# Side-chain swaps in a nanobody against a PhoU domain protein

The starting design is a 120-residue nanobody with no settled seat on its target, a PhoU domain-containing protein from Nitrospirota: the calculation cannot place it with any confidence. All the structures and outcomes here are predictions from a model, and none has been checked at the bench.

Target: MPAKTVKDIKKDIYLMLHKTQEMLDLTADAFMKSKPSKLDEAAEISKEIHRNEDDLTEALVKMAPGNSEARAMLTVPAHLEKIATSVERVIDQTRNRIREGMLFSDKAIRETDVLFKSGADIMKKAGDAIVTGSKASTDAVMVESDKMVRMAADFSTAHENRLVSGECSPKLSTTYLCILYAFEDLAWHSKETVRKMAAK

Starting nanobody: QVQLVESGGGMVQPGGSLRLSCAASGFDFSNSILSWVRRAPGKGPEWVSTIYPEGVGTDYADSVKGRFTISRDNAKNTLYLQMNSLKPEDTALYYCAKVKGLKGTDYGYWGQGTQVTVSS

Folding the sequences together gives this model.
């Protein structure tokens, strides 16, 4: 096997972000259609991402002496793993929703679908930012991630209002809120990924 | 079943040009990262160029930068390498490669290669 270069590391990071986008799309499909078979597929992708995170960190540690670009990326694989873990939390809550037959309101379903689409878009934009290295691409990820955090906060407030009004059953609250918090964490680690890659 | 078939190699004098093609099938070509890798006589594989999905970008080894251009035609599922200003050191068997899994250096799928020989 040829020795890894910084260009190889960026290719690996791009692939991990692309696979995380696939995890989100599979989870969204399972959520919207109440079909759990897609969740098993998403979980297998997550296992592959965790294995690759270890390999990337090891490679970066070996490269960091004498390579300032590799040094700057040392914690990026851990942030990518945290993004994958955030999606795993959504997978787990989606599995619970389907298994327990939870009937989310039409509003909560639409809110969750918006988050799935936004998360997939952030993963795509982050991958583009890693390859291009442009400030414009990095800024786009920052802006879209900030929007996701604001949406999660707004959706949490709307959920509270639905609980107080009796529109939403308290039995569903933990599942829905865990999904919101997972997307908030996904946004946070997406920002850290592109920030670290841009800082060099 | 993943298939990659290279063509367009041949013998050319120093300073000449060749265009390599790679016909691809059995996978989602337009969303794939694809590379050209070469193996000179008695040497191990050397990365030449990589192309990302449409609109993302390309990358080149320093030894070929400015002389070689990688491109793709997603409608024809075909990868290209335009090689200009060829040098004797470019003599090699050229492979089209696709990564397997998440490791961008794990070229799990290769074609048979096409020979490029640069000599007077």
């Amino acid at each position: 096997m040829p020795a890894k270069t910084v260009k190889d590391i960026k290719k690996d990071i791009y692939l991990m972000l692309h696979k995380t986008q696939e995890m989100l799309d599979l989870t969204a499909d399972a959520f919207m259609k109440s079909k759990p078979s897609k969740l098993d597929e998403a979980a297998e992708i997550s296992k592959e991402i965790h294995r690759n995170e270890d390999d990337l960190t090891e490679a970066l540690v070996k490269m960091a002496p004498g390579n300032s670009e590799a040094r700057a990326m040392l914690t990026v694989p851990a942030h990518l793993e945290k993004i994958a873990t955030s999606v795993e939390r959504v997978i787990d809550q989606t599995r619970n929703r389907i298994r327990e037959g939870m009937l989310f309101s039409d509003k909560a379903i639409r809110e969750t679908d918006v988050l799935f689409k936004s998360g997939a878009d952030i993963m795509k934009k982050a991958g583009d930012a890693i390859v291009t290295g442009s400030k414009a691409s990095t800024d786009a990820v920052m802006v879209e991630s900030d929007k996701m955090v604001r949406m999660a906060a707004d959706f949490s407030t709307a959920h509270e209002n639905r609980l107080v009004s009796g529109e939403c059953s308290p039995k569903l609250s933990t599942t829905y809120l865990c999904i919101l918090y997972a997307f908030e964490d996904l946004a946070w680690h997406s920002k850290e990924t592109v920030r670290k890659m841009a800082a060099k | 079943q993943v298939q990659l078939v290279e063509s367009g190699g041949g013998m050319v004098q120093p300073g000449g040009s060749l265009r390599l093609s790679c016909a691809a099938s059995g996978f989602d070509f337009s969303n794939s990262i694809l590379s050209w890798v070469r193996r000179a006589p008695g040497k191990g594989p050397e990365w030449v160029s990589t192309i990302y999905p449409e609109g993302v970008g390309t990358d080149y080894a320093d030894s070929v930068k400015g002389r070689f251009t990688i491109s793709r035609d997603n409608a024809k599922n075909t990868l290209y390498l335009q090689m200009n200003s060829l040098k004797p050191e470019d003599t090699a068997l050229y492979y089209c490669a696709k990564v397997k899994g998440l490791k961008g250096t794990d070229y799990g799928y290769w074609g048979q290669g096409t020979q490029v020989t640069v000599s007077s």

Residues are numbered sequentially along each chain, not by an antibody scheme. Every swap is in the binder, and each mutant is made from the running best and compared with it.

## L102->K

This swap puts a positively charged lysine in place of a CDR3 leucine, whose partners cannot be assigned while the pose is uncertain. The calculation disfavors the mutant, so leucine stays. The lysine version has no reliable placement either, leaving no contacts to explain the difference.

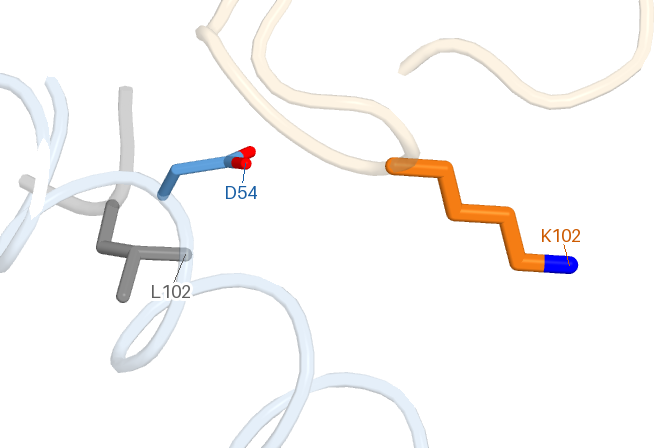
L102->K near target D54, with the old binder laid onto the new pose, the old side chain gray, the new one orange and target residues blue. Throughout, dashed lines are the polar contacts of just the one model drawn; the text goes by what most predictions agree on, which may be fewer bonds.

## P53->A

P53 in CDR2, also without assignable contacts, becomes alanine. This mutant is favored and becomes the running best. A pose can now be read, with the backbone of A53 hydrogen-bonded to target Y14. Proline restricts the backbone and lacks an amide hydrogen, so removing it plausibly lets the loop settle against the target helix.

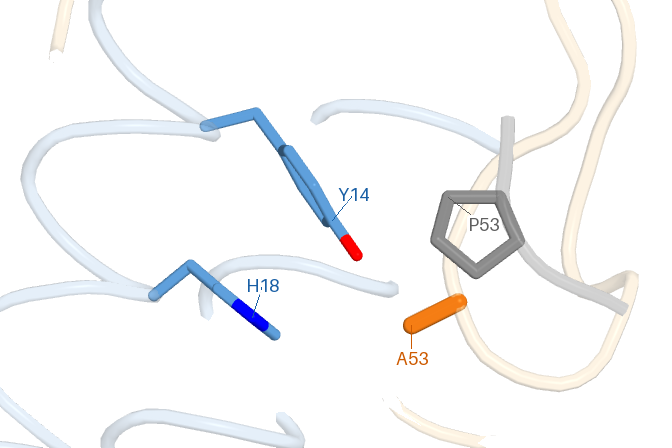
P53->A with target Y14 and H18.

## N31->E

In CDR1, N31 makes a backbone hydrogen bond to target H18, and here it becomes glutamate. The calculation is essentially indifferent, and asparagine is kept. E31 only grazes H18, while binder I33 loses its packing on H18 and A53 its bond to target Y14. In exchange, binder W47 and Y60 engage target K7, and L102 reaches target L15. The gains and losses seem to cancel.

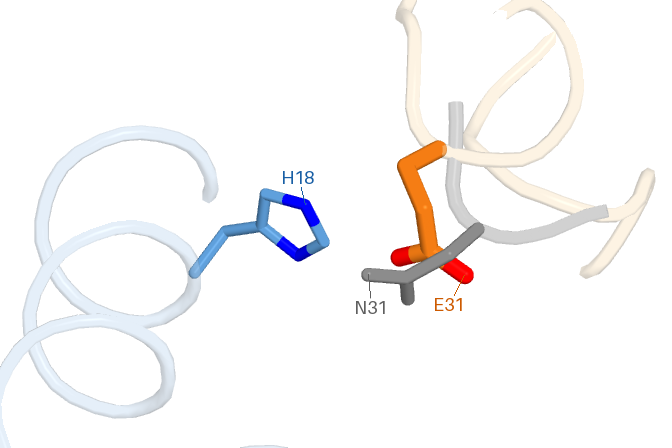
N31->E beside target H18.

## L102->E

In the running best, L102 lies against target M16, K19, E48, I49 and N52. Swapping it for glutamate is strongly disfavored, and the mutant is dropped. The binder can no longer be placed confidently. The patch probably offers a largely nonpolar surface, made of methionine, isoleucine and the carbon stems of polar residues, where burying a charge is costly. That would also fit the earlier lysine result.

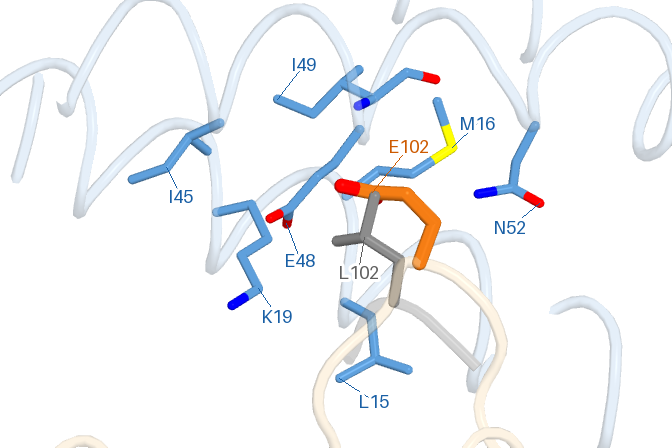
L102->E among target L15, M16, K19, I45, E48, I49 and N52.

## G104->M

G104 in CDR3 meets target D12 through a backbone hydrogen bond, and the swap gives it a long, flexible methionine side chain. The calculation favors this, and M104 is carried forward with A53.

The methionine rests on target K11, Y14 and L15. Elsewhere, binder D59 gains a salt bridge to K11 and L102 picks up L15, although I33 lets go of L15 and K103 loses its salt bridge to target D55. The likely benefit is that methionine covers nonpolar helix surface that glycine cannot reach.

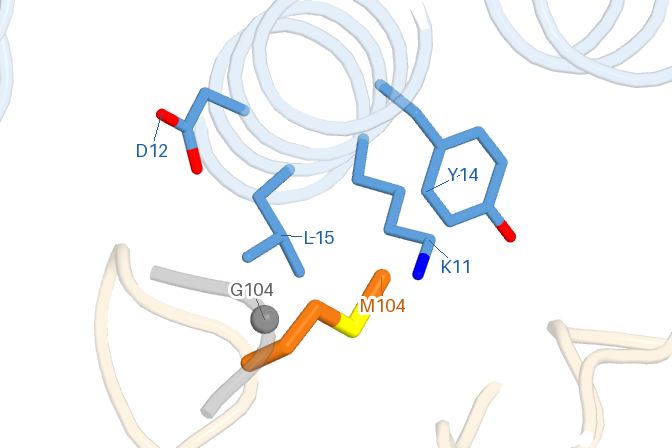
G104->M with target K11, D12, Y14 and L15.

## K103->V

The neighboring K103, which now only brushes target L15, is changed to valine. The mutant is disfavored, so lysine remains. V103 makes only glancing contact with target D12 and L15, and the contacts do not really explain the result. Losing a positive charge near an acidic residue may matter, as may putting a beta-branched residue in this loop.

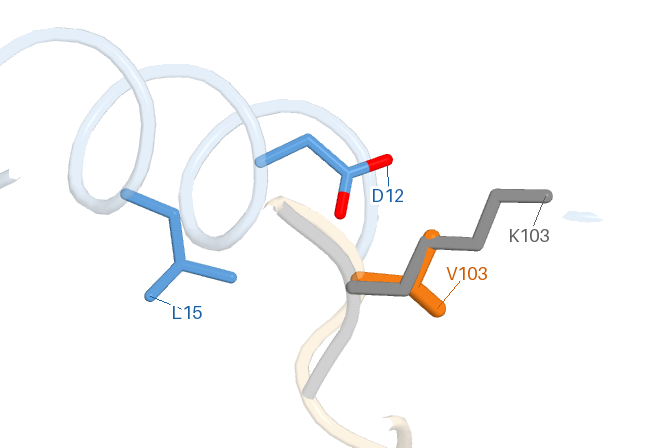
K103->V near target D12 and L15.

## N31->Y

Back in CDR1, N31, with its backbone bond to target H18, is replaced by tyrosine. The calculation has no real preference, and the running best stands. Y31 keeps that bond, adds hydrogen bonds to the backbone of target H18 and E22, and leans on H18, Q21 and E22. Perhaps the cost of ordering and desolvating a large side chain offsets them; more contacts need not mean a better design.

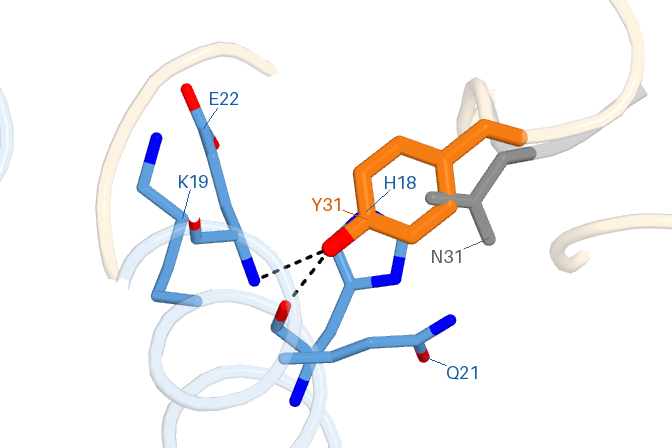
N31->Y with target H18, K19, Q21 and E22.

## L102->I

L102 now touches target L15, M16, K19, E48, I49 and N52. Isoleucine keeps its size and hydrophobicity but moves the branch closer to the backbone. This swap is disfavored and is not kept. I102 holds on to M16, K19, E48 and N52 but loses L15 and I49, suggesting that the patch is sensitive to shape as well as polarity.

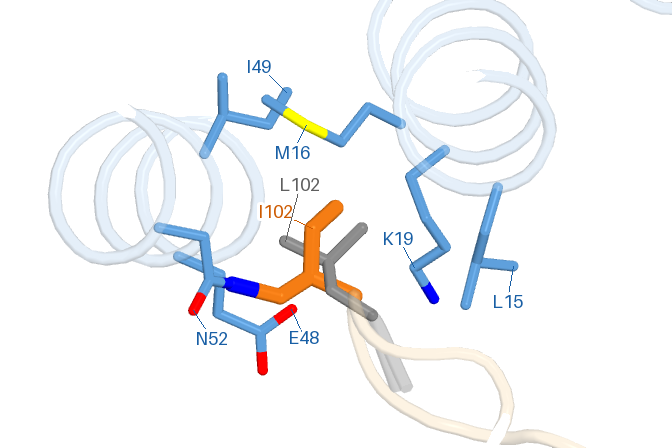
L102->I among target L15, M16, K19, E48, I49 and N52.

## I33->Y

I33 of CDR1 sits against the rings of target Y14 and H18, and the swap introduces a tyrosine there. The calculation disfavors it heavily, so isoleucine stays. Y33 touches both rings plus target L15, and binder K103 regains its salt bridge to target D55, but V56 in CDR2 comes away from target V131. The bulkier side chain may be levering the binder out of its preferred seat.

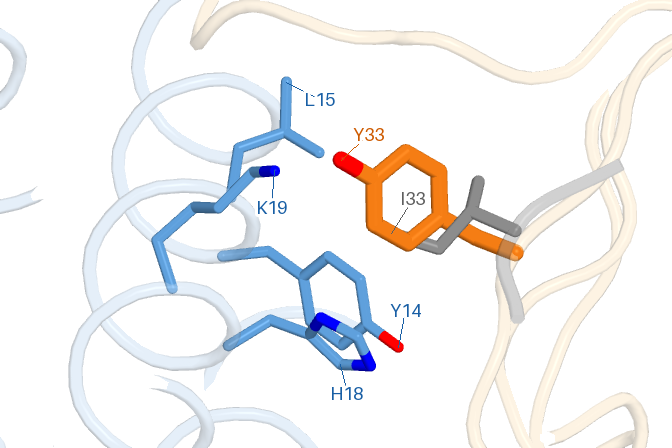
I33->Y with target Y14, L15, H18 and K19.

## N31->T

Threonine now replaces N31, whose contact is still the backbone bond to target H18. The mutant is disfavored and set aside. T31 makes the same bond, so the contacts offer no explanation. Since glutamate and tyrosine are both tolerated, one possibility is that threonine's beta branch suits the local backbone less well.

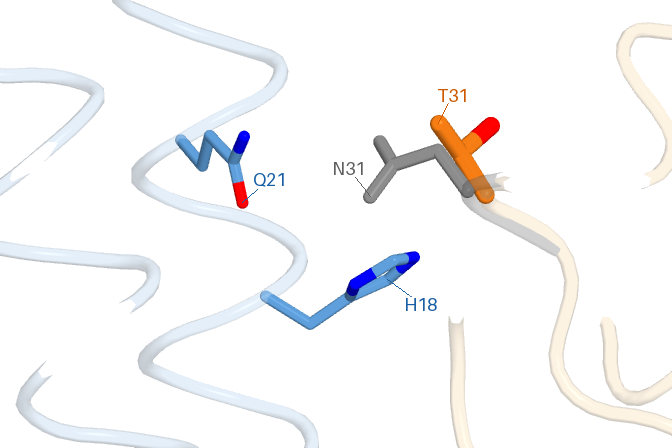
N31->T beside target H18 and Q21.

## K100->S

K100 in CDR3, which makes a backbone hydrogen bond to target K19, is shortened to serine. The swap is favored by the calculation and joins the running best. S100 makes the same bond, and no new contact accounts for the gain. Removing a positive charge in the neighborhood of a target lysine could help, or serine may simply suit the loop better.

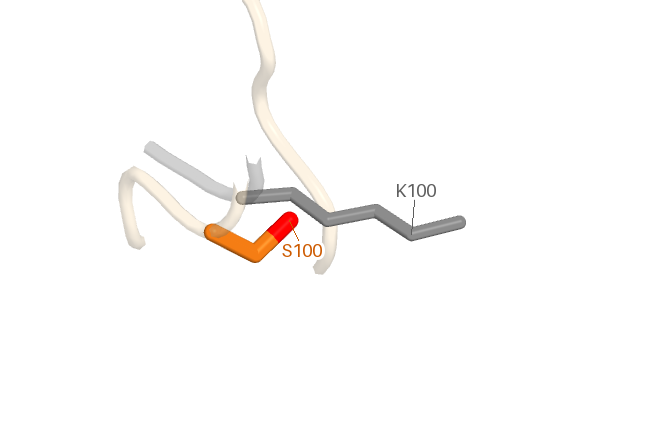
K100->S, with no target residue close enough to be drawn.

## L102->M

With S100 in place, L102 contacts target L15, M16, K19, E48 and I49. Changing it to methionine is neither favored nor disfavored, and leucine is retained. M102 trades L15 for target N52 and keeps the rest, while binder N31 loses a hydrogen bond to target Q21. A flexible nonpolar chain without a beta branch apparently fills this patch about as well as leucine.

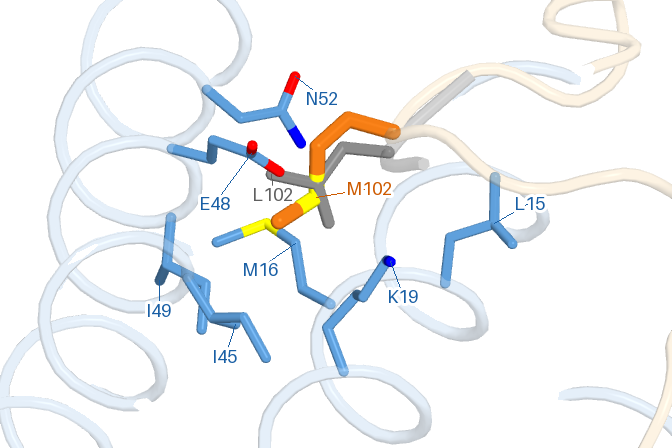
L102->M among target L15, M16, K19, I45, E48, I49 and N52.

## Y52->K

Y52 in CDR2 lies against target Y14 and V131, two helical residues far apart in sequence. Here it becomes lysine. The mutant is disfavored by a wide margin, and tyrosine stays. With K52 the calculation finds no dependable pose. The aromatic ring probably anchors CDR2 by supplying a broad, flat surface that a thin, charged chain cannot replace.

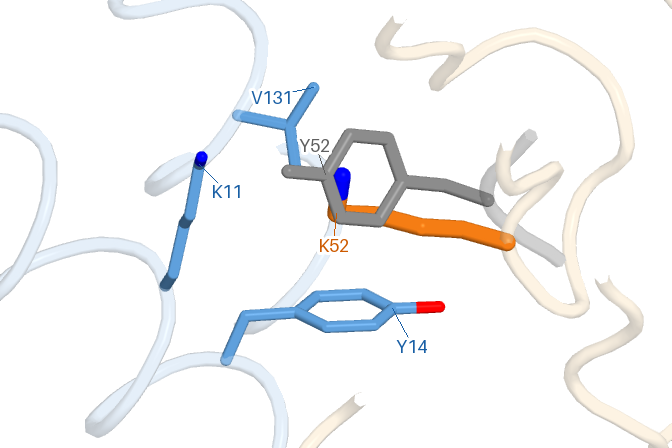
Y52->K with target K11, Y14 and V131.

## G57->A

G57, further along CDR2, just skims target V131, and alanine adds a single methyl group to it. The calculation favors the mutant, making it the running best. A57 still makes only marginal contact with V131. Nearby, binder E54 goes from packing against target K124 to forming a salt bridge with it, while V56 leaves V131. The effect looks indirect, with alanine perhaps restraining the loop in a shape that suits the charge pair.

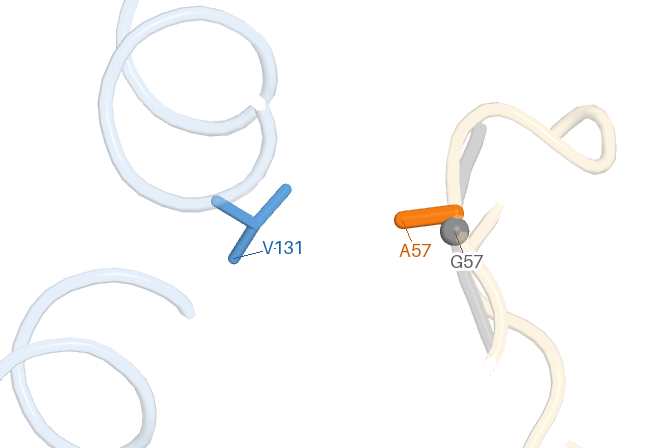
G57->A beside target V131.

## L102->I with S100 and A57 present

Isoleucine is tried again at L102, which in this background contacts target L15, M16, K19, E48, I49 and N52. Once more the swap is disfavored, and leucine stays. I102 loses only L15. Binder V99 picks up that residue and E54 gains packing on target K124, but K103 loses a salt bridge to target D12, and binder K65 comes close to the like charge of target K7. Both isoleucine mutants lose L15, yet so does the tolerated methionine, so the beta branch and the adjustments it forces seem the likelier cause.

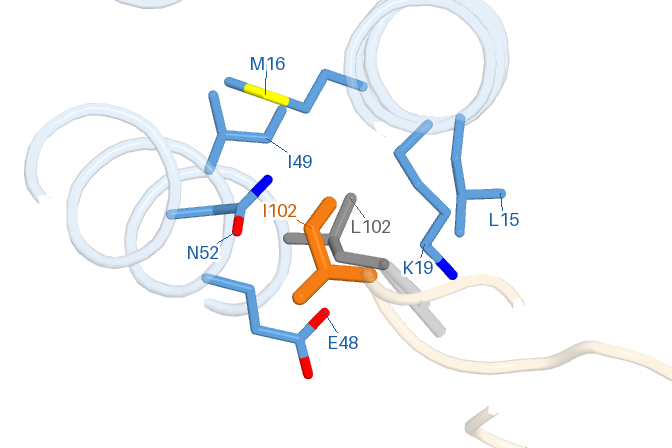
L102->I in the S100 and A57 background, with target L15, M16, K19, E48, I49 and N52.

## I33->Y with S100 and A57 present

I33, still resting on target Y14 and H18, is again swapped for tyrosine. The mutant is strongly disfavored and is discarded. Y33 contacts Y14 and target L15 but not H18. In CDR3, S100 loses its bond to target K19, and K103 gives up target D12 and N52 for a salt bridge to target D55. Binder D59 gains packing on target K7, while binder K65 draws near that same positive charge. The details differ between the two tyrosine mutants, but both suggest that extra bulk here disturbs other loops.

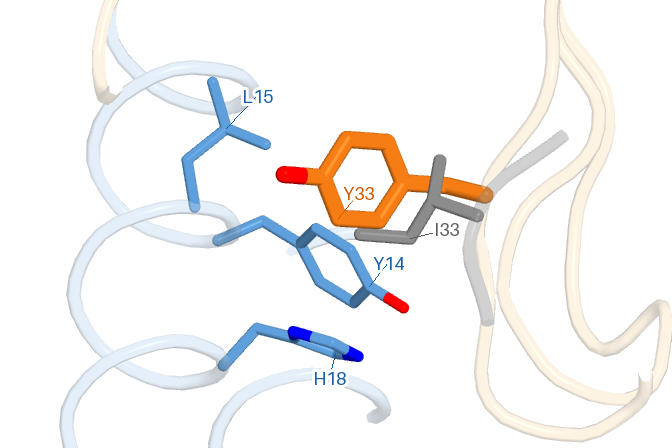
I33->Y in the S100 and A57 background, with target Y14, L15 and H18.

## The design with P53->A, G57->A, K100->S and G104->M

The overall best carries these four swaps. The calculation favors it greatly over the starting nanobody, and its predicted interface is confident.

Final nanobody: QVQLVESGGGMVQPGGSLRLSCAASGFDFSNSILSWVRRAPGKGPEWVSTIYAEGVATDYADSVKGRFTISRDNAKNTLYLQMNSLKPEDTALYYCAKVSGLKMTDYGYWGQGTQVTVSS

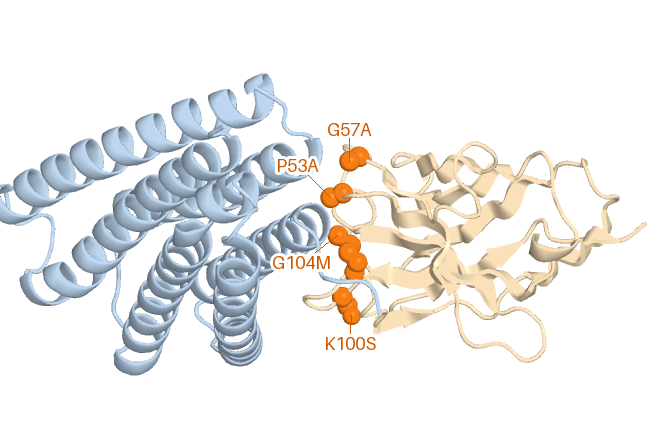
The whole final complex, with the target pale blue, the binder pale orange and the side chains that differ from the start as orange spheres.

## What this target wants from a binder

The predictions favor nonpolar side chains fitted around the target helix bearing Y14, L15, M16 and H18. In CDR3, that means leucine or methionine at 102, reaching across to target E48 and I49, and methionine at 104, covering target K11, Y14 and L15. In the other loops, it means a compact isoleucine at 33 against target Y14 and H18, and a tyrosine at 52 between target Y14 and V131.

Polar contacts surround this core in the model. Binder E54 pairs with target K124, D59 with target K7 and K11, and K103 with target D12, though of these only the lysine is probed by a swap. Binder positions 31, 53 and 100 make backbone hydrogen bonds. Small residues are favored in the supporting positions, alanine at 53 and 57 and serine at 100, while a larger side chain at 31 brings no advantage.

The predictions argue against a charge at 102, lysine in place of the ring at 52, tyrosine's bulk at 33 and proline at 53. They also disfavor the beta-branched replacements tried at 31, 102 and 103. A new contact appears most worth having when the side chain fits without unsettling the anchors around it.